User: The target is cysteine dioxygenase from Pseudomonadota: MQSYTLDQYIADIRQIASDESDNSKITDKIKPLAEKITAERGWFKAQYREVDDEQGFGLHLLFEEENHDLAVFVIAWAPGKGLAAHNHKTWAVVSGIEGQEHEVNYTRRDDGSKPGFADLAVTREETLYPGKAVCCMPEDIHSVWNNGQQVAVSLHTYGRHLNHTGRSVFDVDAKTESPCVVKVKD

The starting design is a 64-residue minibinder: MTERELEERLAEVERLVERGRFEPAFFKLQALRMGRYGITWRAIQESDNPVFRALARWVEELQQ

Computed backbone of the complex, before any changes:
Amino acid sequence: MQSYTLDQYIADIRQIASDESDNSKITDKIKPLAEKITAERGWFKAQYREVDDEQGFGLHLLFEEENHDLAVFVIAWAPGKGLAAHNHKTWAVVSGIEGQEHEVNYTRRDDGSKPGFADLAVTREETLYPGKAVCCMPEDIHSVWNNGQQVAVSLHTYGRHLNHTGRSVFDVDAKTESPCVVKVKD
Amino acid sequence: MTERELEERLAEVERLVERGRFEPAFFKLQALRMGRYGITWRAIQESDNPVFRALARWVEELQQ
């Protein structure tokens, strides 16, 4: 019996990204594959639970195309840590591996005409559980927090390396928008 | 954080940039900004200090 491997997952997402141009179709096709590979666990390494002490989470790069246009990370979130409201400026599929990730989704109330200003409203809250995946469109805005007592881990597939998309992080209270660049471990 | 401590931390960021260490400089600055010390990204982009302006340009180029 042949199990689904990380190399097969990477080959499949490369093929989907090559064959599809519609972001929602891309994420719809990747979602069941992301759930499948996170269920297999044979590829998972203990080092993927490691976080960066200063930022409170660790990004472990598993794959990236030479042109940055496709990237796969494992992200580990320390207890009580997370990332404030942010977008990705690319499509995303996130599949839970361990622990739970509390997600808050937002929409902009401003028109984007004032540099550095953003006025956000909460639209929904949800929890990402192990074995489940969620899809994000490029402009979707969410925050992620680990409200539990153990490291939370998820598999992330993006249409482009997160530091190369021009994406934003937001401060909801101060109504600001600024560059989102994160430290990658490897 | 006291004003003196903030000034010391910003001086560390400046020294890193001056040595060409843009990535460590950015992440140290980001940690300070996330602490809500009144430092907006626009303030960095428009800083009187050319070292901080250079850091802002580096981030903008990275994100492309």

Where does it sit?

Reply: Mainly against the target's loops and strands from Arg160 to Lys183. The binder reaches them with Phe26, Phe27 and Gln30 in helix 2, Trp41 in helix 3, Val59, Leu62 and Gln63 in helix 4, and loop residues Arg33 and Gln64. However plausible, all structures and binding effects here are computed, not measured. Each variant is compared with the baseline, the best design so far.

User: True or false: p.Gln63Leu would outperform the baseline.

Reply: False, it is predicted to underperform. Gln63 hydrogen-bonds to the target backbone at Thr165, Gly166, Arg167 and Cys180, and rests against Gly166, Pro179 and Val181. Leucine's side chain cannot hydrogen-bond, which may be why the variant has no reliable placement.

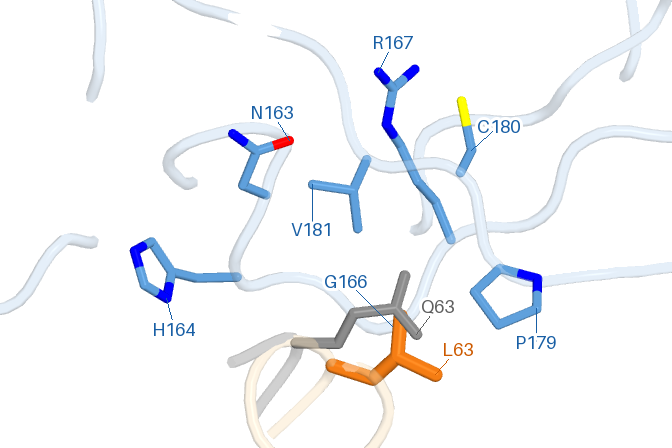
Here p.Gln63Leu is overlaid on the baseline pose near target Gly166, Arg167 and Cys180, with the old side chain gray, the new orange and target residues blue. Dashes in these pictures mark polar contacts in a single prediction; the text follows the consensus of the predictions, so the two can differ.

User: Real talk, is p.Gln63Trp bad news for binding?

Reply: Yes, predicted binding suffers badly, and the pose is uncertain. The bulky indole probably fits poorly where glutamine's slim amide reaches the target backbone.

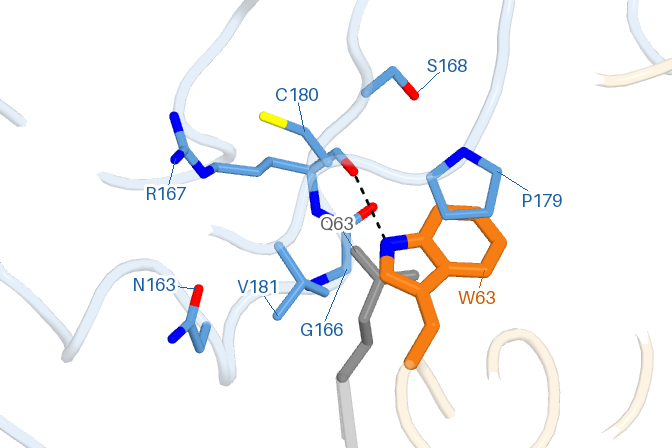
The change p.Gln63Trp appears beside target Arg167, Ser168 and Cys180.

User: Is p.Gln63Phe expected to enhance or reduce affinity?

Reply: It is expected to reduce it sharply, with no dependable pose. All three replacements remove the amide, suggesting that hydrophobic bulk cannot substitute for its hydrogen bonds.

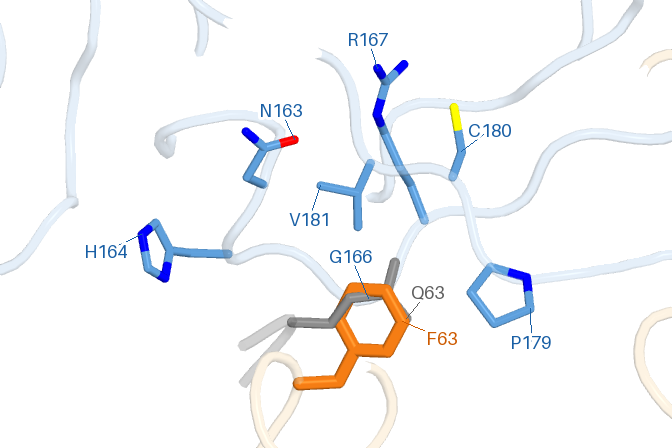
Target Gly166, Pro179 and Val181 frame p.Gln63Phe.

User: True or false: p.Phe27Leu + p.Gln30Ser + p.Leu62Pro would beat the baseline.

Reply: False, it is predicted to fall far short. All three original residues contact target Val181, and the variant cannot be placed with confidence. Smaller side chains may lose reach and proline may distort helix 4, but their effects cannot be separated.

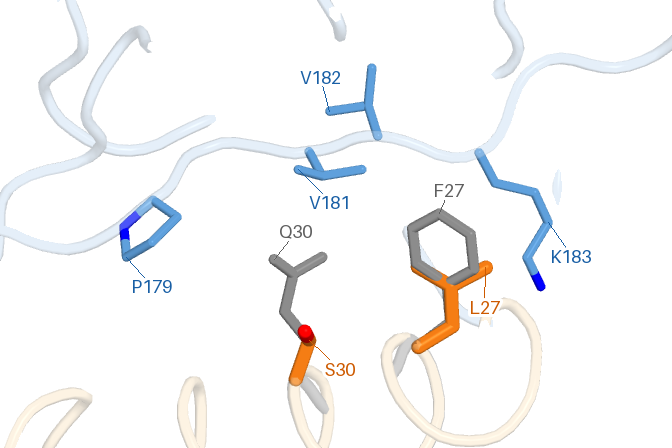
The changes p.Phe27Leu + p.Gln30Ser are overlaid on the baseline pose by target Val181, Val182 and Lys183.

User: Is p.Leu62Ser bad news for binding?

Reply: Yes, modelled binding drops steeply. Leu62 lies against target Val181, and its backbone hydrogen-bonds to His164. With small, polar serine the pose is unresolved, plausibly because that hydrophobic cover is gone.

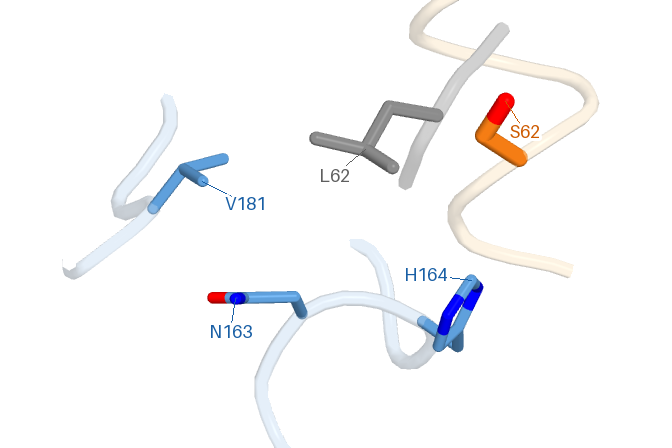
Target Asn163, His164 and Val181 accompany p.Leu62Ser.

User: Should p.Met34Leu enhance or reduce affinity?

Reply: It is expected to enhance it greatly, and this variant becomes the baseline. Neither residue at this loop position keeps a consistent contact with the target, so contacts do not explain the gain.

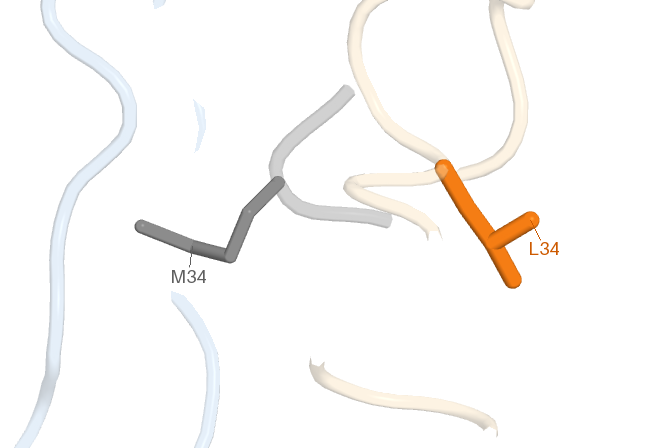
For p.Met34Leu, the earlier binder is overlaid on the variant's pose, with no target residue near enough to draw.

User: True or false: p.Phe27Ile + p.Arg42Lys + p.Leu62Val would outperform the baseline.

Reply: False, it is predicted to do much worse. Phe27 covers target Val181, Val182 and Lys183, Leu62 meets Val181, and Arg42 in helix 3 grazes Pro115. The variant has no trustworthy pose. Beta-branched isoleucine and valine may suit these helices poorly, though no change is isolated.

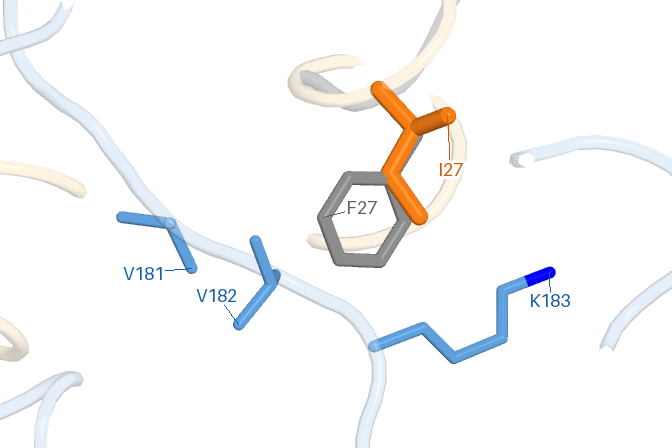
Here p.Phe27Ile is overlaid on the baseline pose beside target Val181, Val182 and Lys183.

User: Does p.Gly38Ser spell trouble for binding?

Reply: Yes, predicted binding suffers heavily, and the placement becomes doubtful. Gly38 has no lasting target contact to explain this. Its loop may need a backbone shape that glycine adopts more easily.

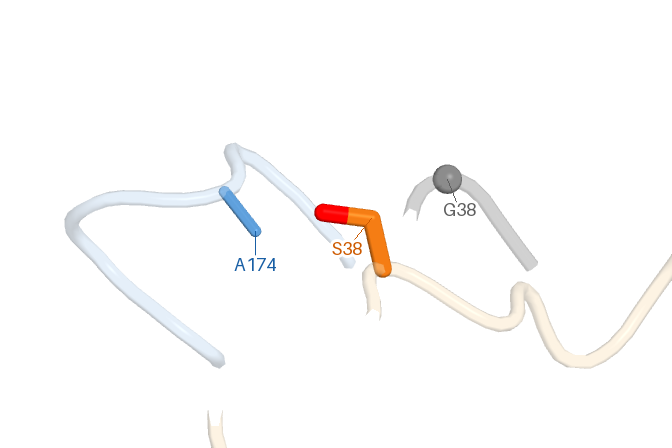
The change p.Gly38Ser is overlaid on the baseline pose near target Ala174.

User: Is p.Glu23Leu + p.Leu62Tyr + p.Gln64Arg expected to enhance or reduce affinity?

Reply: It is expected to enhance it, and all three changes carry forward. Tyr62 keeps leucine's contacts and adds packing against target Asn163 and His164. Leu23 brushes target Val181, where Glu23 has no regular contact, and Arg64 retains the backbone hydrogen bond to target Arg160. Binder Phe26 also gains contact with Pro179. This variant alone cannot divide the credit.

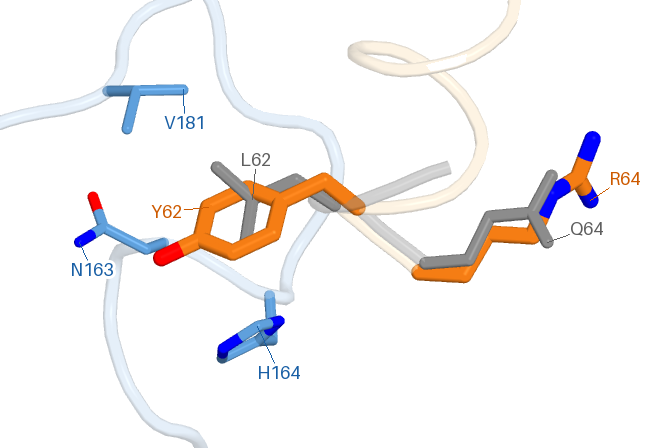
Target Asn163, His164 and Val181 are drawn with p.Leu62Tyr + p.Gln64Arg.

User: True or false: p.Phe27Leu + p.Gly38Ser + p.Thr40Leu would beat the baseline.

Reply: False, it is predicted to underperform. Leu27 keeps phenylalanine's partners, while in the loop Ser38 hydrogen-bonds to target Asp171 and Leu40 firms up a faint contact with Thr176. Binder Arg33 gains a hydrogen bond to Ser178, but Arg42 loses Pro115. Removing Gly38, costly on its own earlier, may outweigh the additions.

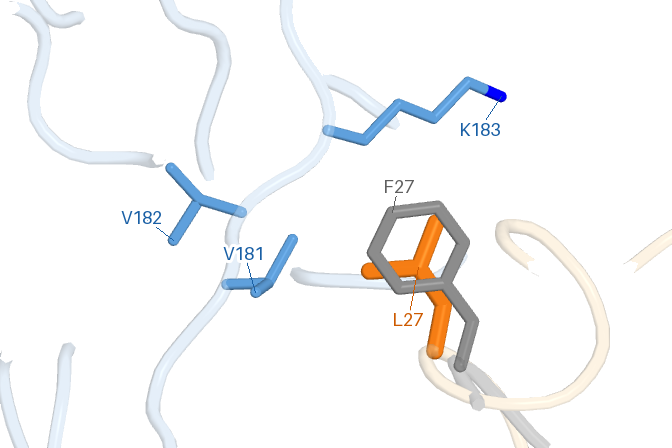
The change p.Phe27Leu appears against target Val181, Val182 and Lys183.

User: Real talk, is p.Tyr62Leu bad news?

Reply: Yes, computed binding weakens. Leucine still meets target Val181 and keeps the backbone bond to His164, but loses the packing against Asn163 and His164. That suggests tyrosine's broad ring contributes in its own right.

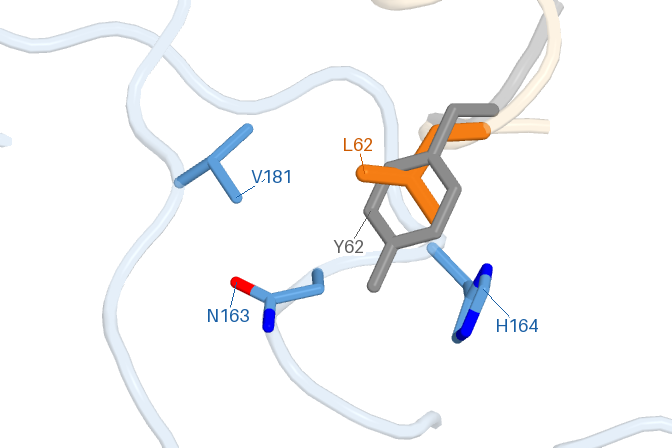
Target Asn163, His164 and Val181 surround p.Tyr62Leu.

User: Is p.Phe26Tyr likely to raise or lower affinity?

Reply: It is expected to raise it, and joins the baseline. The ring still rests on target Pro179 and Val181, and Tyr26 hydrogen-bonds to the backbone of both, presumably through its hydroxyl. Binder Gln30 shifts its hydrogen bonding from Val181's backbone to Ser178 and Pro179's backbone, and Arg33 forms a salt bridge with target Asp171.

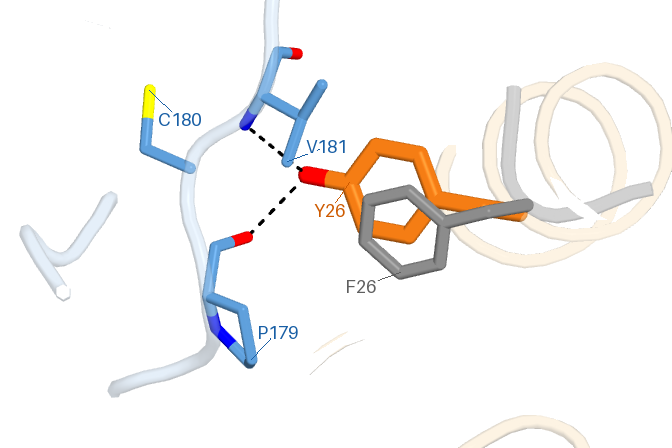
Here p.Phe26Tyr sits beside target Pro179, Cys180 and Val181.

User: True or false: p.Tyr26Phe + p.Tyr62Leu + p.Arg64Gln would outperform the baseline.

Reply: False, it is predicted to trail far behind. Tyr26's hydrogen bonds, Tyr62's extra packing and Arg33's salt bridge disappear, and Gln30 returns to target Val181. The losses probably add up.

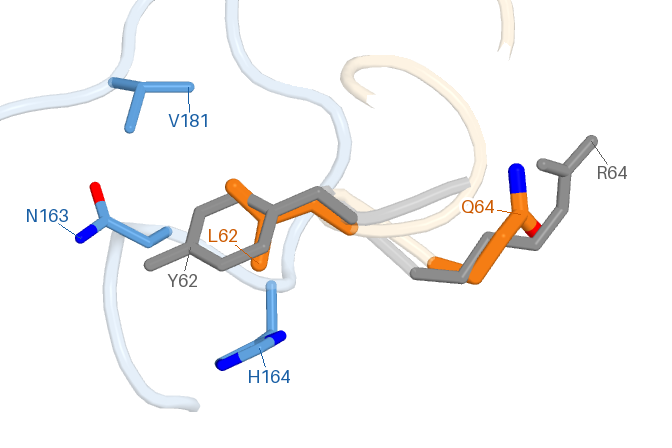
The changes p.Tyr62Leu + p.Arg64Gln appear with target Asn163, His164 and Val181.

User: Is p.Arg33Glu bad news for binding?

Reply: Yes, predicted binding suffers greatly. The salt bridge to target Asp171 is lost, and glutamate only skims Val181. The pose shifts, breaking Gln30's hydrogen bonds and Tyr26's bond to Val181. Repulsion between glutamate and Asp171 is a likely cause.

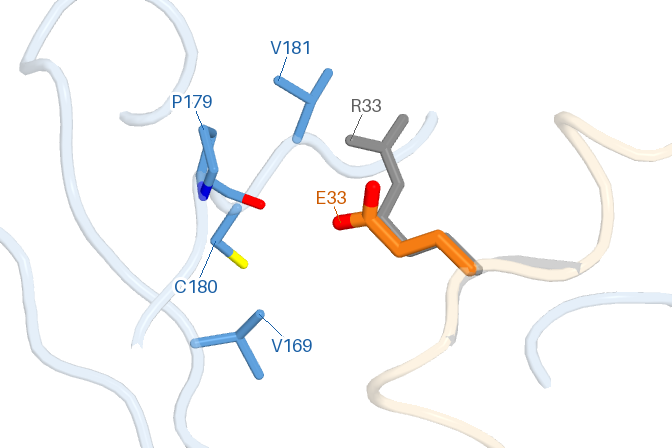
For p.Arg33Glu, the earlier binder is overlaid on the variant's pose near target Val169, Pro179 and Val181.

User: Is p.Arg64Gln expected to enhance or reduce affinity?

Reply: It is expected to reduce it severely. Either terminal residue bonds to target Arg160 through its backbone. Binder Tyr26 loses its packing against Pro179, but the contacts at position 64 do not explain so large a drop.

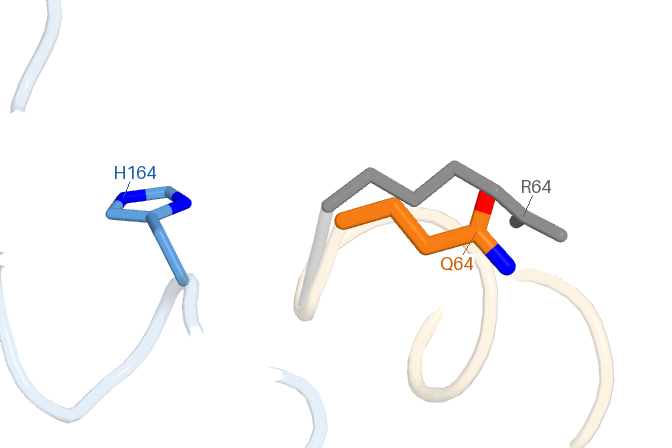
The change p.Arg64Gln is shown near target His164.

User: Which design comes out best overall?

Reply: The one carrying p.Glu23Leu + p.Phe26Tyr + p.Met34Leu + p.Leu62Tyr + p.Gln64Arg, which has a confidently modelled interface and is predicted to bind far better than the start.

Its sequence is: MTERELEERLAEVERLVERGRFLPAYFKLQALRLGRYGITWRAIQESDNPVFRALARWVEEYQR

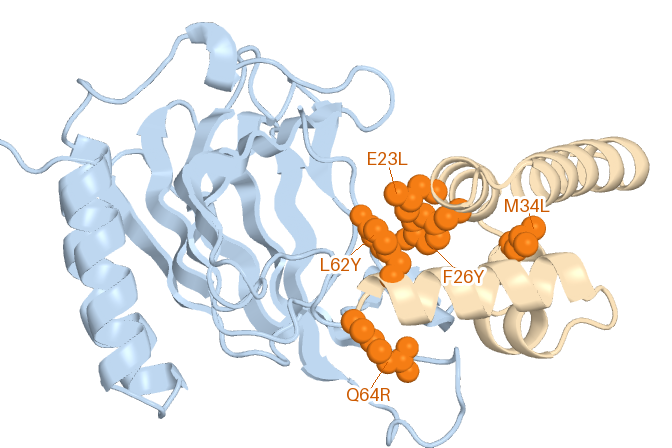
The whole complex shows the target in pale blue and the binder in pale orange, with side chains that differ from the start as orange spheres.

User: What does this target want from a binder?

Reply: The predictions favor hydrophobic cover over target Pro179 and Val181, combined with hydrogen bonds to the nearby backbone. On the binder, Tyr26 and Gln63 supply both, Gln30 adds hydrogen bonds, and Phe27, Trp41 and Val59 add packing. Tyrosine at 62 extends the cover to target Asn163 and His164, while positively charged Arg33 pairs with target Asp171.

They also favor binder Leu34, Gly38 and Arg64, for reasons the contacts leave open; Leu23 is never tested alone. They disfavor hydrophobic replacements for Gln63, a small side chain at 62, a negative charge at 33 and serine at 38.